# Side-chain substitutions in a minibinder against a Sedimentibacter LpdD-like protein

The target was an LpdD-like chaperone-like domain-containing protein from Sedimentibacter, or possibly one domain of it: MIRSFKLSEGKGKCTIEAIIVNCGNDLSVTIGGGEKYHIGAVAVSVPRHEYKDGKKRTASTSVICVQGHREDELTYKAAKMLATALDCTVTVSMGAHIDNIAQDEFHEMINNINILLDRIIENAK

The starting design was a 67-residue minibinder: GKKYYVVIYLEKKKDENGDEFYVLSIYIYDENGNRFPVSLHAYLFEEDILALGLPLDENVVVIVVVV

Computed backbone of the complex, before any changes:
Amino acid sequence: MIRSFKLSEGKGKCTIEAIIVNCGNDLSVTIGGGEKYHIGAVAVSVPRHEYKDGKKRTASTSVICVQGHREDELTYKAAKMLATALDCTVTVSMGAHIDNIAQDEFHEMINNINILLDRIIENAK
Amino acid sequence: GKKYYVVIYLEKKKDENGDEFYVLSIYIYDENGNRFPVSLHAYLFEEDILALGLPLDENVVVIVVVV
């Protein structure tokens, strides 16, 4: 079954929005925000269950980066976090433009993304 | 014939906890040096690199495709 819901976090140019689509037990997430909406990176993350040196592995993640965009690390981390927490395959498409943002605005945007990710995890369980 | 370059990077990195991981990156260039507008990056654990038979150090491979 496919179903969807929308979340939003923050205000003004630090607003982060997401559309979350359930595909069976798996998740497809689109995250947009900042000064200009676009897609800069797409990640897929698959949960792992192995242990290495007493530490549980989180998730195996692959990213496709669009030339000229810098969302790759954020998209990687988002997909990894969701797949690890929800124990399912997750895709994340992200276009949260970071350039031309003041340092405090950047930190606020990152905080808003993290809050939104926590809310996605809470809603999906 | 015309040439294309497939460039494969293997990078070794550490996370915030000092735990090592690897990033395998693939770029494609035409013979004029124009890069294909997307690139691929796989984030791998050490055991994944070993299972693939790849070296555990940083490496660059360039494959020349002639068509």

In the model, the binder's third strand and preceding loop paired with the backbone of target Thr61, Val63, Cys65 and Gln67. Nearby lay a target helix bearing Asp72, Glu73 and Tyr76, and a basic patch comprising Arg48, Lys52 and Arg57. All structures and binding effects described here were computed, not measured in a laboratory. Each round modified the best design so far, termed the working design.

## 1. Positions 35 and 48

Glutamine in place of binder Arg35 and serine in place of Asp48 were evaluated together. This binder was predicted to bind far more weakly than the starting design. Arg35 had rested against target Gln67, and Asp48 had formed a salt bridge with target Arg48. The variant could not be placed reliably.

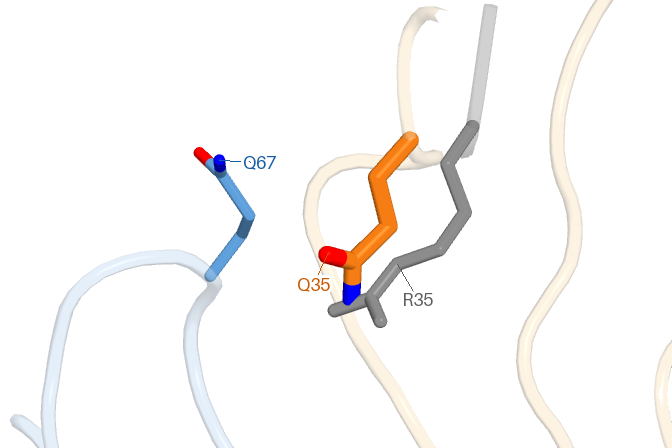
Glutamine (orange) in place of binder Arg35 (gray), with target Gln67 (blue). Only one of the repeated predictions is pictured each time, with dashes for its possible hydrogen bonds; the text follows the consensus of the predictions, so the two can differ.

## 2. Positions 39 and 47

Relative to the working design, phenylalanine in place of binder Ser39 and tyrosine in place of Glu47 made the predicted interaction much weaker. Ser39 had paired with target Cys65 through its backbone, while Glu47 had formed a salt bridge with target Arg57. No dependable binding geometry emerged.

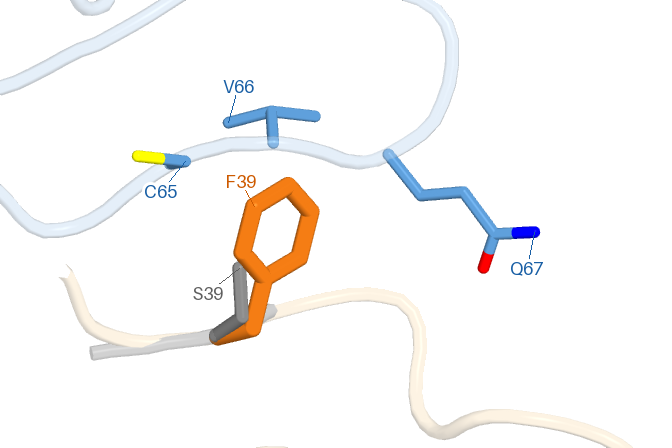
Phenylalanine in place of binder Ser39, with target Cys65, Val66 and Gln67.

## 3. Positions 42 and 45

With leucine in place of binder Ala42 and tyrosine in place of Phe45, modelled binding appeared enhanced. Leucine packed against target Ser62, which alanine had only grazed. Tyrosine kept the ring's contacts with target Arg48 and Arg57 and added a hydrogen bond to the Thr58 backbone. Either gain may have helped, and both substitutions were carried forward.

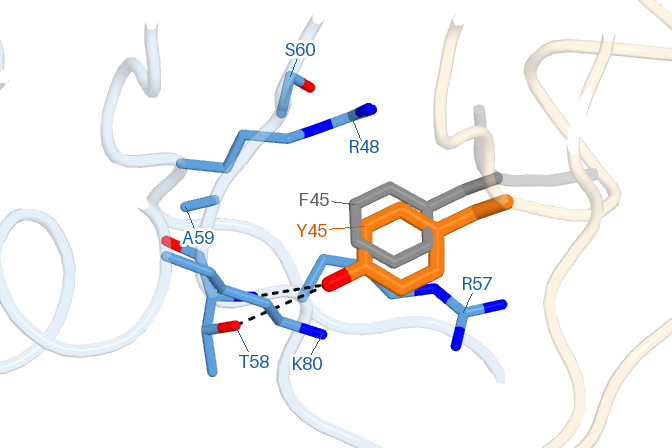
Tyrosine in place of binder Phe45, with target Arg48, Arg57 and Thr58.

## 4. Positions 42 and 47

A binder with arginine in place of Leu42 and proline in place of Glu47 was predicted to bind far more weakly than the working design. Its placement was uncertain. Leucine had contacted target Ser62, and glutamate target Lys52 and Arg57. Proline removed the negative charge and may also have disturbed the binder's helix.

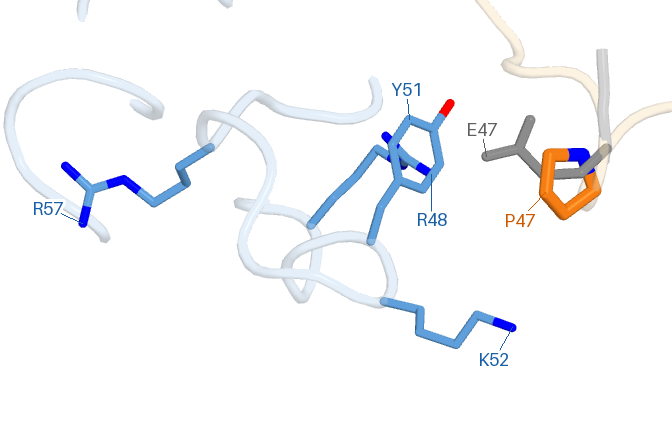
Proline in place of binder Glu47, with target Lys52 and Arg57.

## 5. Positions 37 and 47

Phenylalanine in place of binder Pro37 and leucine in place of Glu47 made the computed interaction weaker. Position 37 kept its backbone hydrogen bond to target Gln67, but leucine held neither target Lys52 nor Arg57. Binder Asp19 also switched from target Lys55 to Lys56. The lost salt bridge to Arg57 was a plausible cause.

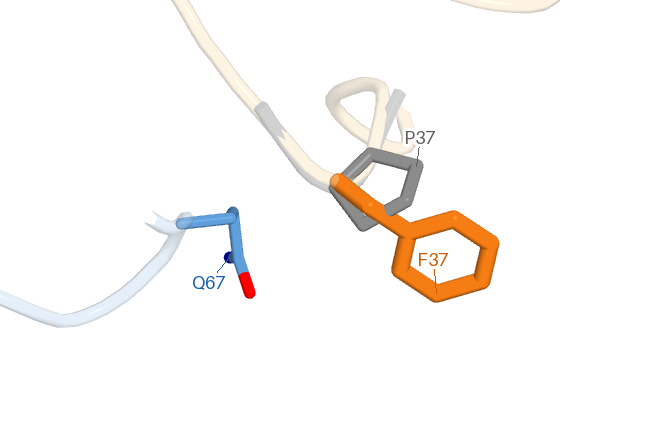
Phenylalanine in place of binder Pro37, with target Gln67.

## 6. Positions 13 and 42

With glutamine in place of binder Lys13 and methionine in place of Leu42, predicted binding appeared essentially unaffected. Neither residue at position 13 engaged the target steadily, and methionine only brushed target Thr61 and Ser62, suggesting that leucine's closer packing mattered little. The working design was retained.

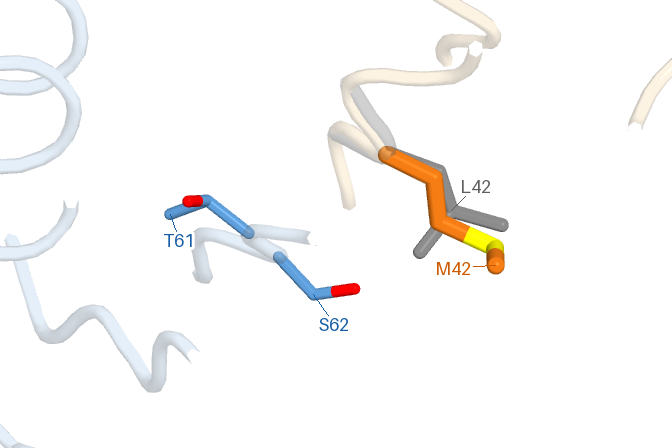
Methionine in place of binder Leu42, with target Thr61 and Ser62.

## 7. Positions 36, 41 and 48

This round evaluated tyrosine in place of binder Phe36, asparagine in place of His41 and glutamate in place of Asp48. The variant was predicted to bind more strongly and became the working design.

Asn41 kept the backbone bond to target Val63, packed against Cys65 and hydrogen-bonded to Asp72, whose carboxylate suits an amide donor. Binder Glu48 preserved the salt bridge to target Arg48, while Tyr36 made no lasting contact. Some contacts elsewhere lapsed, including binder Asp19's salt bridge to target Lys55. Asparagine offered the most visible gain but was never tested alone.

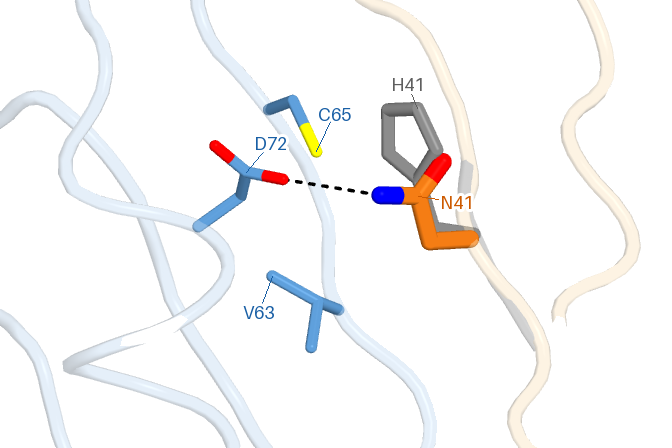
Asparagine in place of binder His41, with target Val63, Cys65 and Asp72.

## 8. Position 21

Relative to the working design, glutamine in place of binder Phe21 weakened the predicted interaction. Glutamine hydrogen-bonded to target Tyr76, which phenylalanine had scarcely reached. However, binder Tyr43 lost its packing against target Thr61, and binder Tyr45 its bond to target Thr58. These losses perhaps outweighed the new bond.

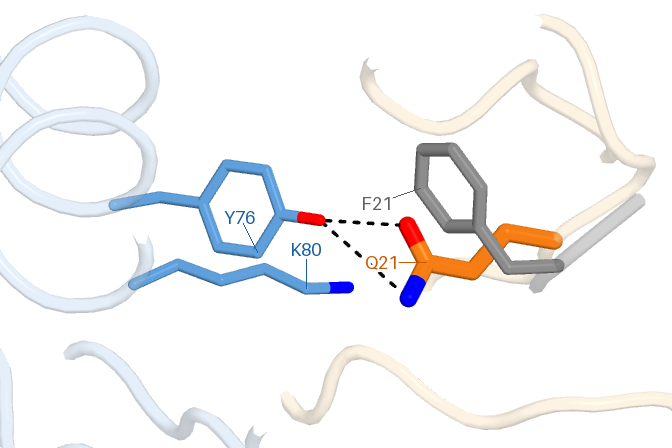
Glutamine in place of binder Phe21, with target Tyr76 and Lys80.

## 9. Position 47

With isoleucine in place of binder Glu47, modelled binding appeared greatly diminished, and no reliable complex emerged. This lone substitution suggested that the acid lying against target Lys52 and Arg57 was important. The contacts did not explain why leucine, equally uncharged, had been less disruptive in round 5.

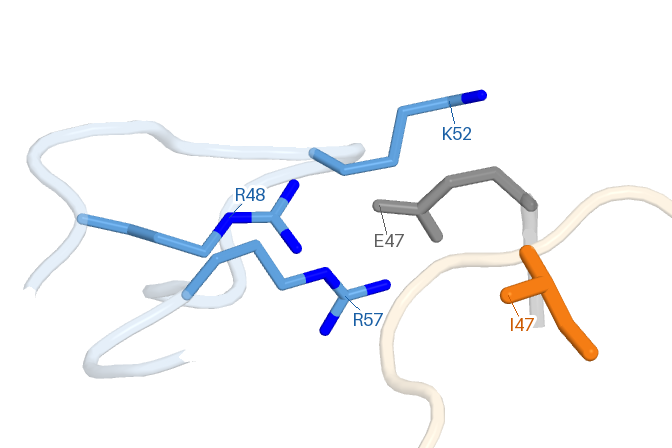
Isoleucine in place of binder Glu47, superimposed on the earlier design's pose, with target Arg48, Lys52 and Arg57.

## 10. Positions 39 and 45

Isoleucine in place of binder Ser39 was evaluated with glutamate in place of Tyr45. Predicted binding was far weaker, and the binder's position was unresolved. Serine had paired with target Cys65, while tyrosine had lain against target Arg48 and Arg57 and bonded to Thr58. A complementary charge may be a poor replacement for that ring, although either substitution could have been responsible.

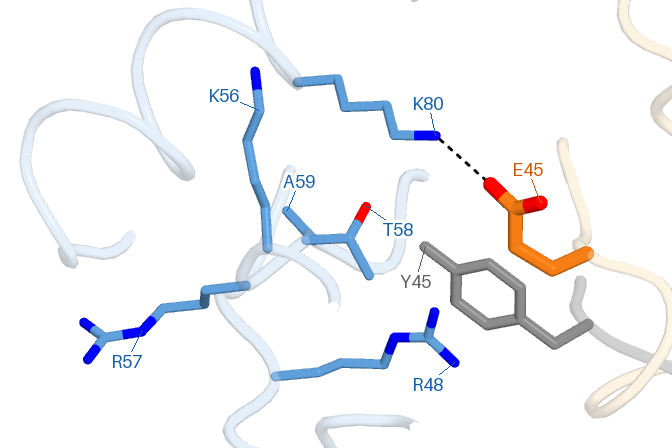
Glutamate in place of binder Tyr45, with target Arg48, Arg57 and Thr58.

## 11. Positions 42 and 43

Glutamine in place of binder Leu42 and valine in place of Tyr43 made the computed interaction much weaker, leaving no trustworthy arrangement. Leucine's contact had by then been marginal, whereas tyrosine had spanned target Thr61, Val63 and Tyr76. Valine was probably too short to reach both strand and helix.

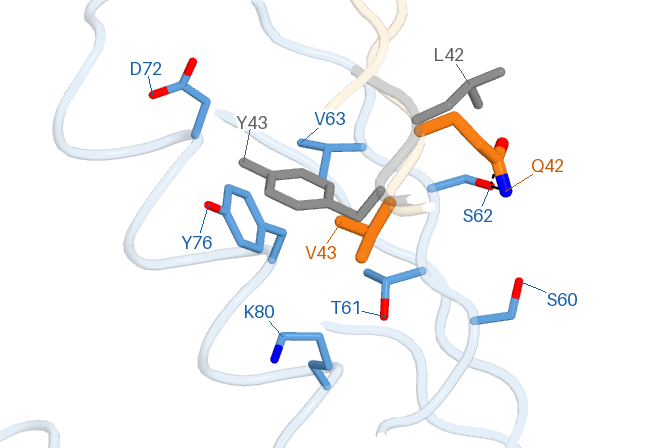
Valine in place of binder Tyr43 and glutamine in place of Leu42, with target Thr61, Ser62, Val63 and Tyr76.

## 12. Positions 21, 37 and 47

With leucine in place of binder Phe21, serine in place of Pro37 and glutamine in place of Glu47, predicted binding appeared diminished. Leucine only skimmed the target helix, and serine kept the backbone bond to target Gln67. Glutamine, similar to glutamate in shape but neutral, left target Lys52 and Arg57 for Glu50, again suggesting that charge mattered.

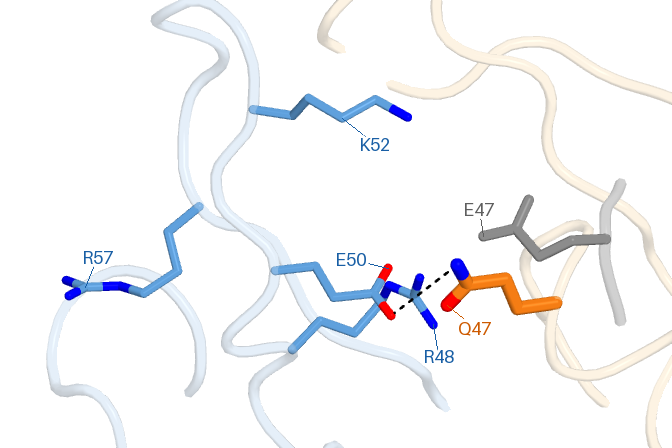
Glutamine in place of binder Glu47, with target Glu50, Lys52 and Arg57.

## 13. Position 40

A binder with phenylalanine in place of Leu40 was predicted to bind about as strongly as the working design. The ring packed against target Ile64, which leucine had touched only lightly. The added hydrophobic contact brought no evident benefit, and the substitution was not kept.

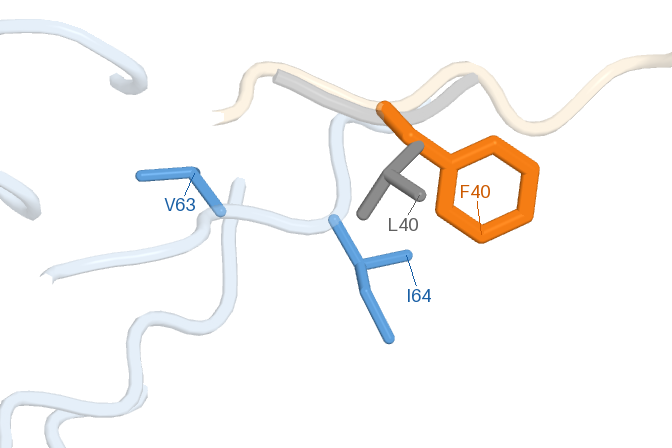
Phenylalanine in place of binder Leu40, with target Val63 and Ile64.

## 14. Position 21

Relative to the working design, tyrosine in place of binder Phe21 strengthened the predicted interaction. Tyrosine packed against target Tyr76 and hydrogen-bonded to Glu73, with which binder Tyr43 also gained packing and a hydrogen bond. One added hydroxyl thus seemed to anchor two rings against the target helix. The substitution was carried forward.

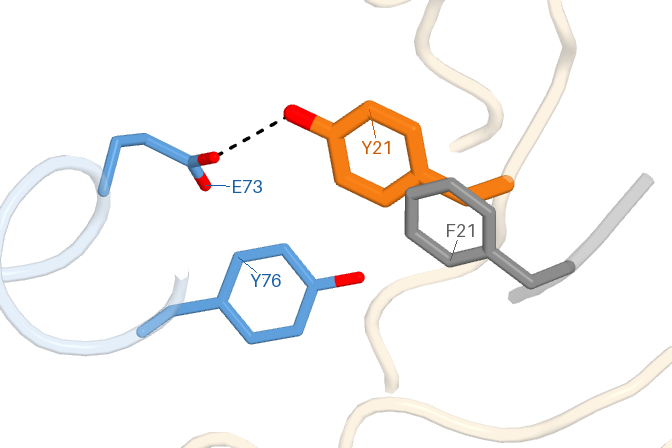
Tyrosine in place of binder Phe21, with target Glu73 and Tyr76.

## 15. Positions 16, 45 and 47

With methionine in place of binder Glu16, leucine in place of Tyr45 and glutamine in place of Glu47, modelled binding appeared sharply diminished. The variant could not be positioned with confidence. It lacked the acids that had paired with target Lys77 and Arg57, as well as the tyrosine that had bonded to the target backbone at Thr58 and Ala59.

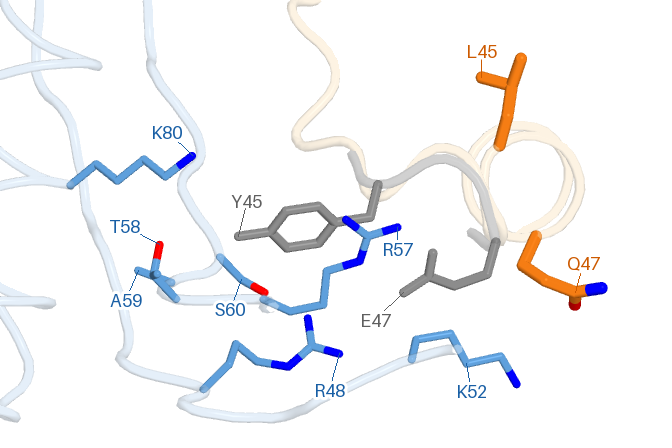
Leucine in place of binder Tyr45 and glutamine in place of Glu47, superimposed on the earlier design's pose, with target Lys52, Arg57 and Thr58.

## 16. Position 19

Asparagine in place of binder Asp19 was evaluated alone. Predicted binding roughly matched that of the working design, which was retained. Aspartate's early salt bridge to target Lys55 had already lapsed, and asparagine likewise found no steady partner.

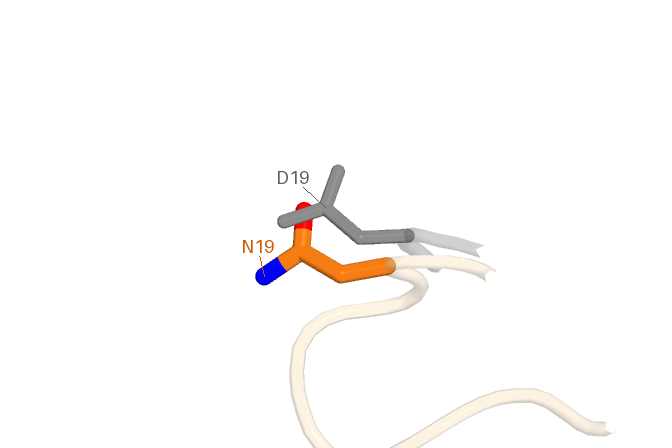
Asparagine in place of binder Asp19, with no target residue near enough to draw.

## 17. Positions 35, 38 and 47

Threonine in place of binder Arg35, isoleucine in place of Val38 and tyrosine in place of Glu47 made the computed interaction far weaker. Threonine hardly reached target Gln67, although isoleucine gained packing against target Ile64. Tyrosine contacted target Arg48 and Tyr51 instead of Lys52 and Arg57, and binder Tyr43 lost hold of target Glu73. The new contacts apparently could not offset these losses.

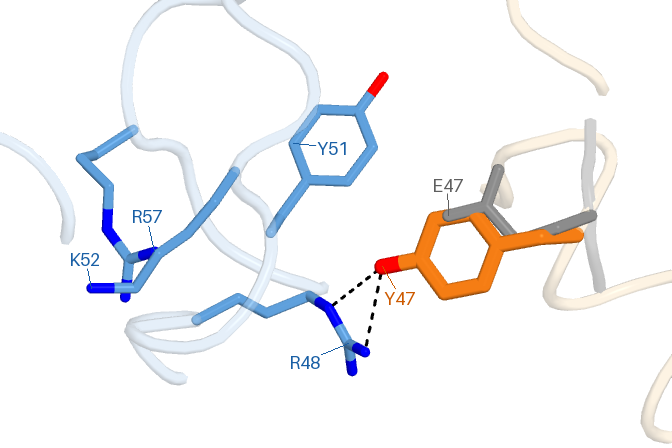
Tyrosine in place of binder Glu47, with target Arg48, Tyr51, Lys52 and Arg57.

## 18. Positions 16 and 47

With glutamine in place of binder Glu16 and arginine in place of Glu47, predicted binding appeared greatly diminished. The salt bridges to target Lys77 and Arg57 both disappeared. The new arginine sat near target Arg48 and Lys52, where like charges probably repelled it.

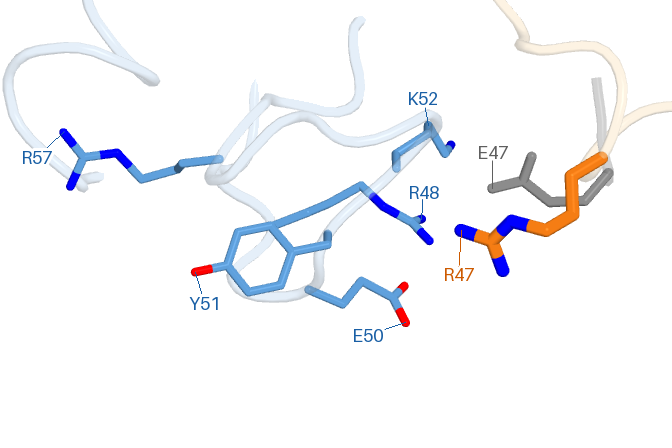
Arginine in place of binder Glu47, with target Arg48, Lys52 and Arg57.

## 19. Positions 13, 45 and 46

A binder with glutamine in place of Lys13, phenylalanine in place of Tyr45 and asparagine in place of Glu46 was predicted to bind far more weakly. Unlike in round 6, Lys13 had a salt bridge to target Glu73 to lose, and binder Tyr21 and Tyr43 also lost their bonds to that residue. Phenylalanine, lacking a hydroxyl, made no hydrogen bonds to target Thr58 or Ala59. Binder Glu46 had only grazed target Arg57.

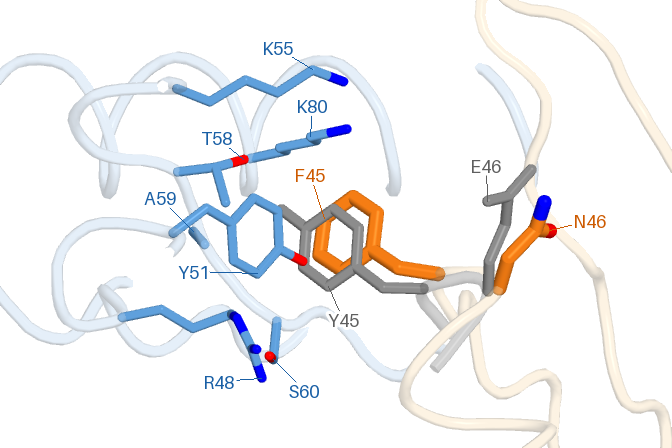
Phenylalanine in place of binder Tyr45 and asparagine in place of Glu46, with target Arg48, Thr58 and Ala59.

## The final design and the target's preferences

The best design, predicted to bind far more strongly than the start, came from round 14: GKKYYVVIYLEKKKDENGDEYYVLSIYIYDENGNRYPVSLNLYLYEEEILALGLPLDENVVVIVVVV

It carried the substituted residues Tyr21, Tyr36, Asn41, Leu42, Tyr45 and Glu48, and its interface was modelled with confidence.

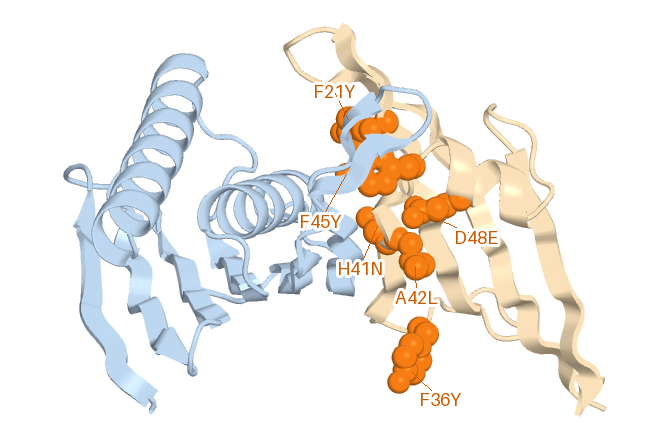
The final complex, with the target pale blue, the binder pale orange and side chains that differ from the start as orange spheres.

The predictions favored backbone pairing through binder positions 37, 39, 41 and 43, supported by side chains that both pack and hydrogen-bond. Toward the target helix, these were an amide at 41 for target Asp72 and tyrosines at 21 and 43 for target Glu73 and Tyr76. Binder Lys13 and Glu16 added salt bridges to target Glu73 and Lys77. At the basic patch, the models favored binder Tyr45 for target Arg57 and the adjacent backbone, Glu47 for target Lys52 and Arg57, and an acid at binder position 48 for target Arg48. Only the preferences at 21 and 47 were isolated by single substitutions.

Every variant that replaced binder Glu47, Tyr43 or Tyr45 fared worse, as did both with bulky residues at 39, although nearly all carried other changes. Extra hydrophobic bulk at 40 brought no predicted gain. Overall, the predictions favored keeping the three tyrosines and avoiding neutral or positive residues opposite target Lys52 and Arg57 at binder position 47.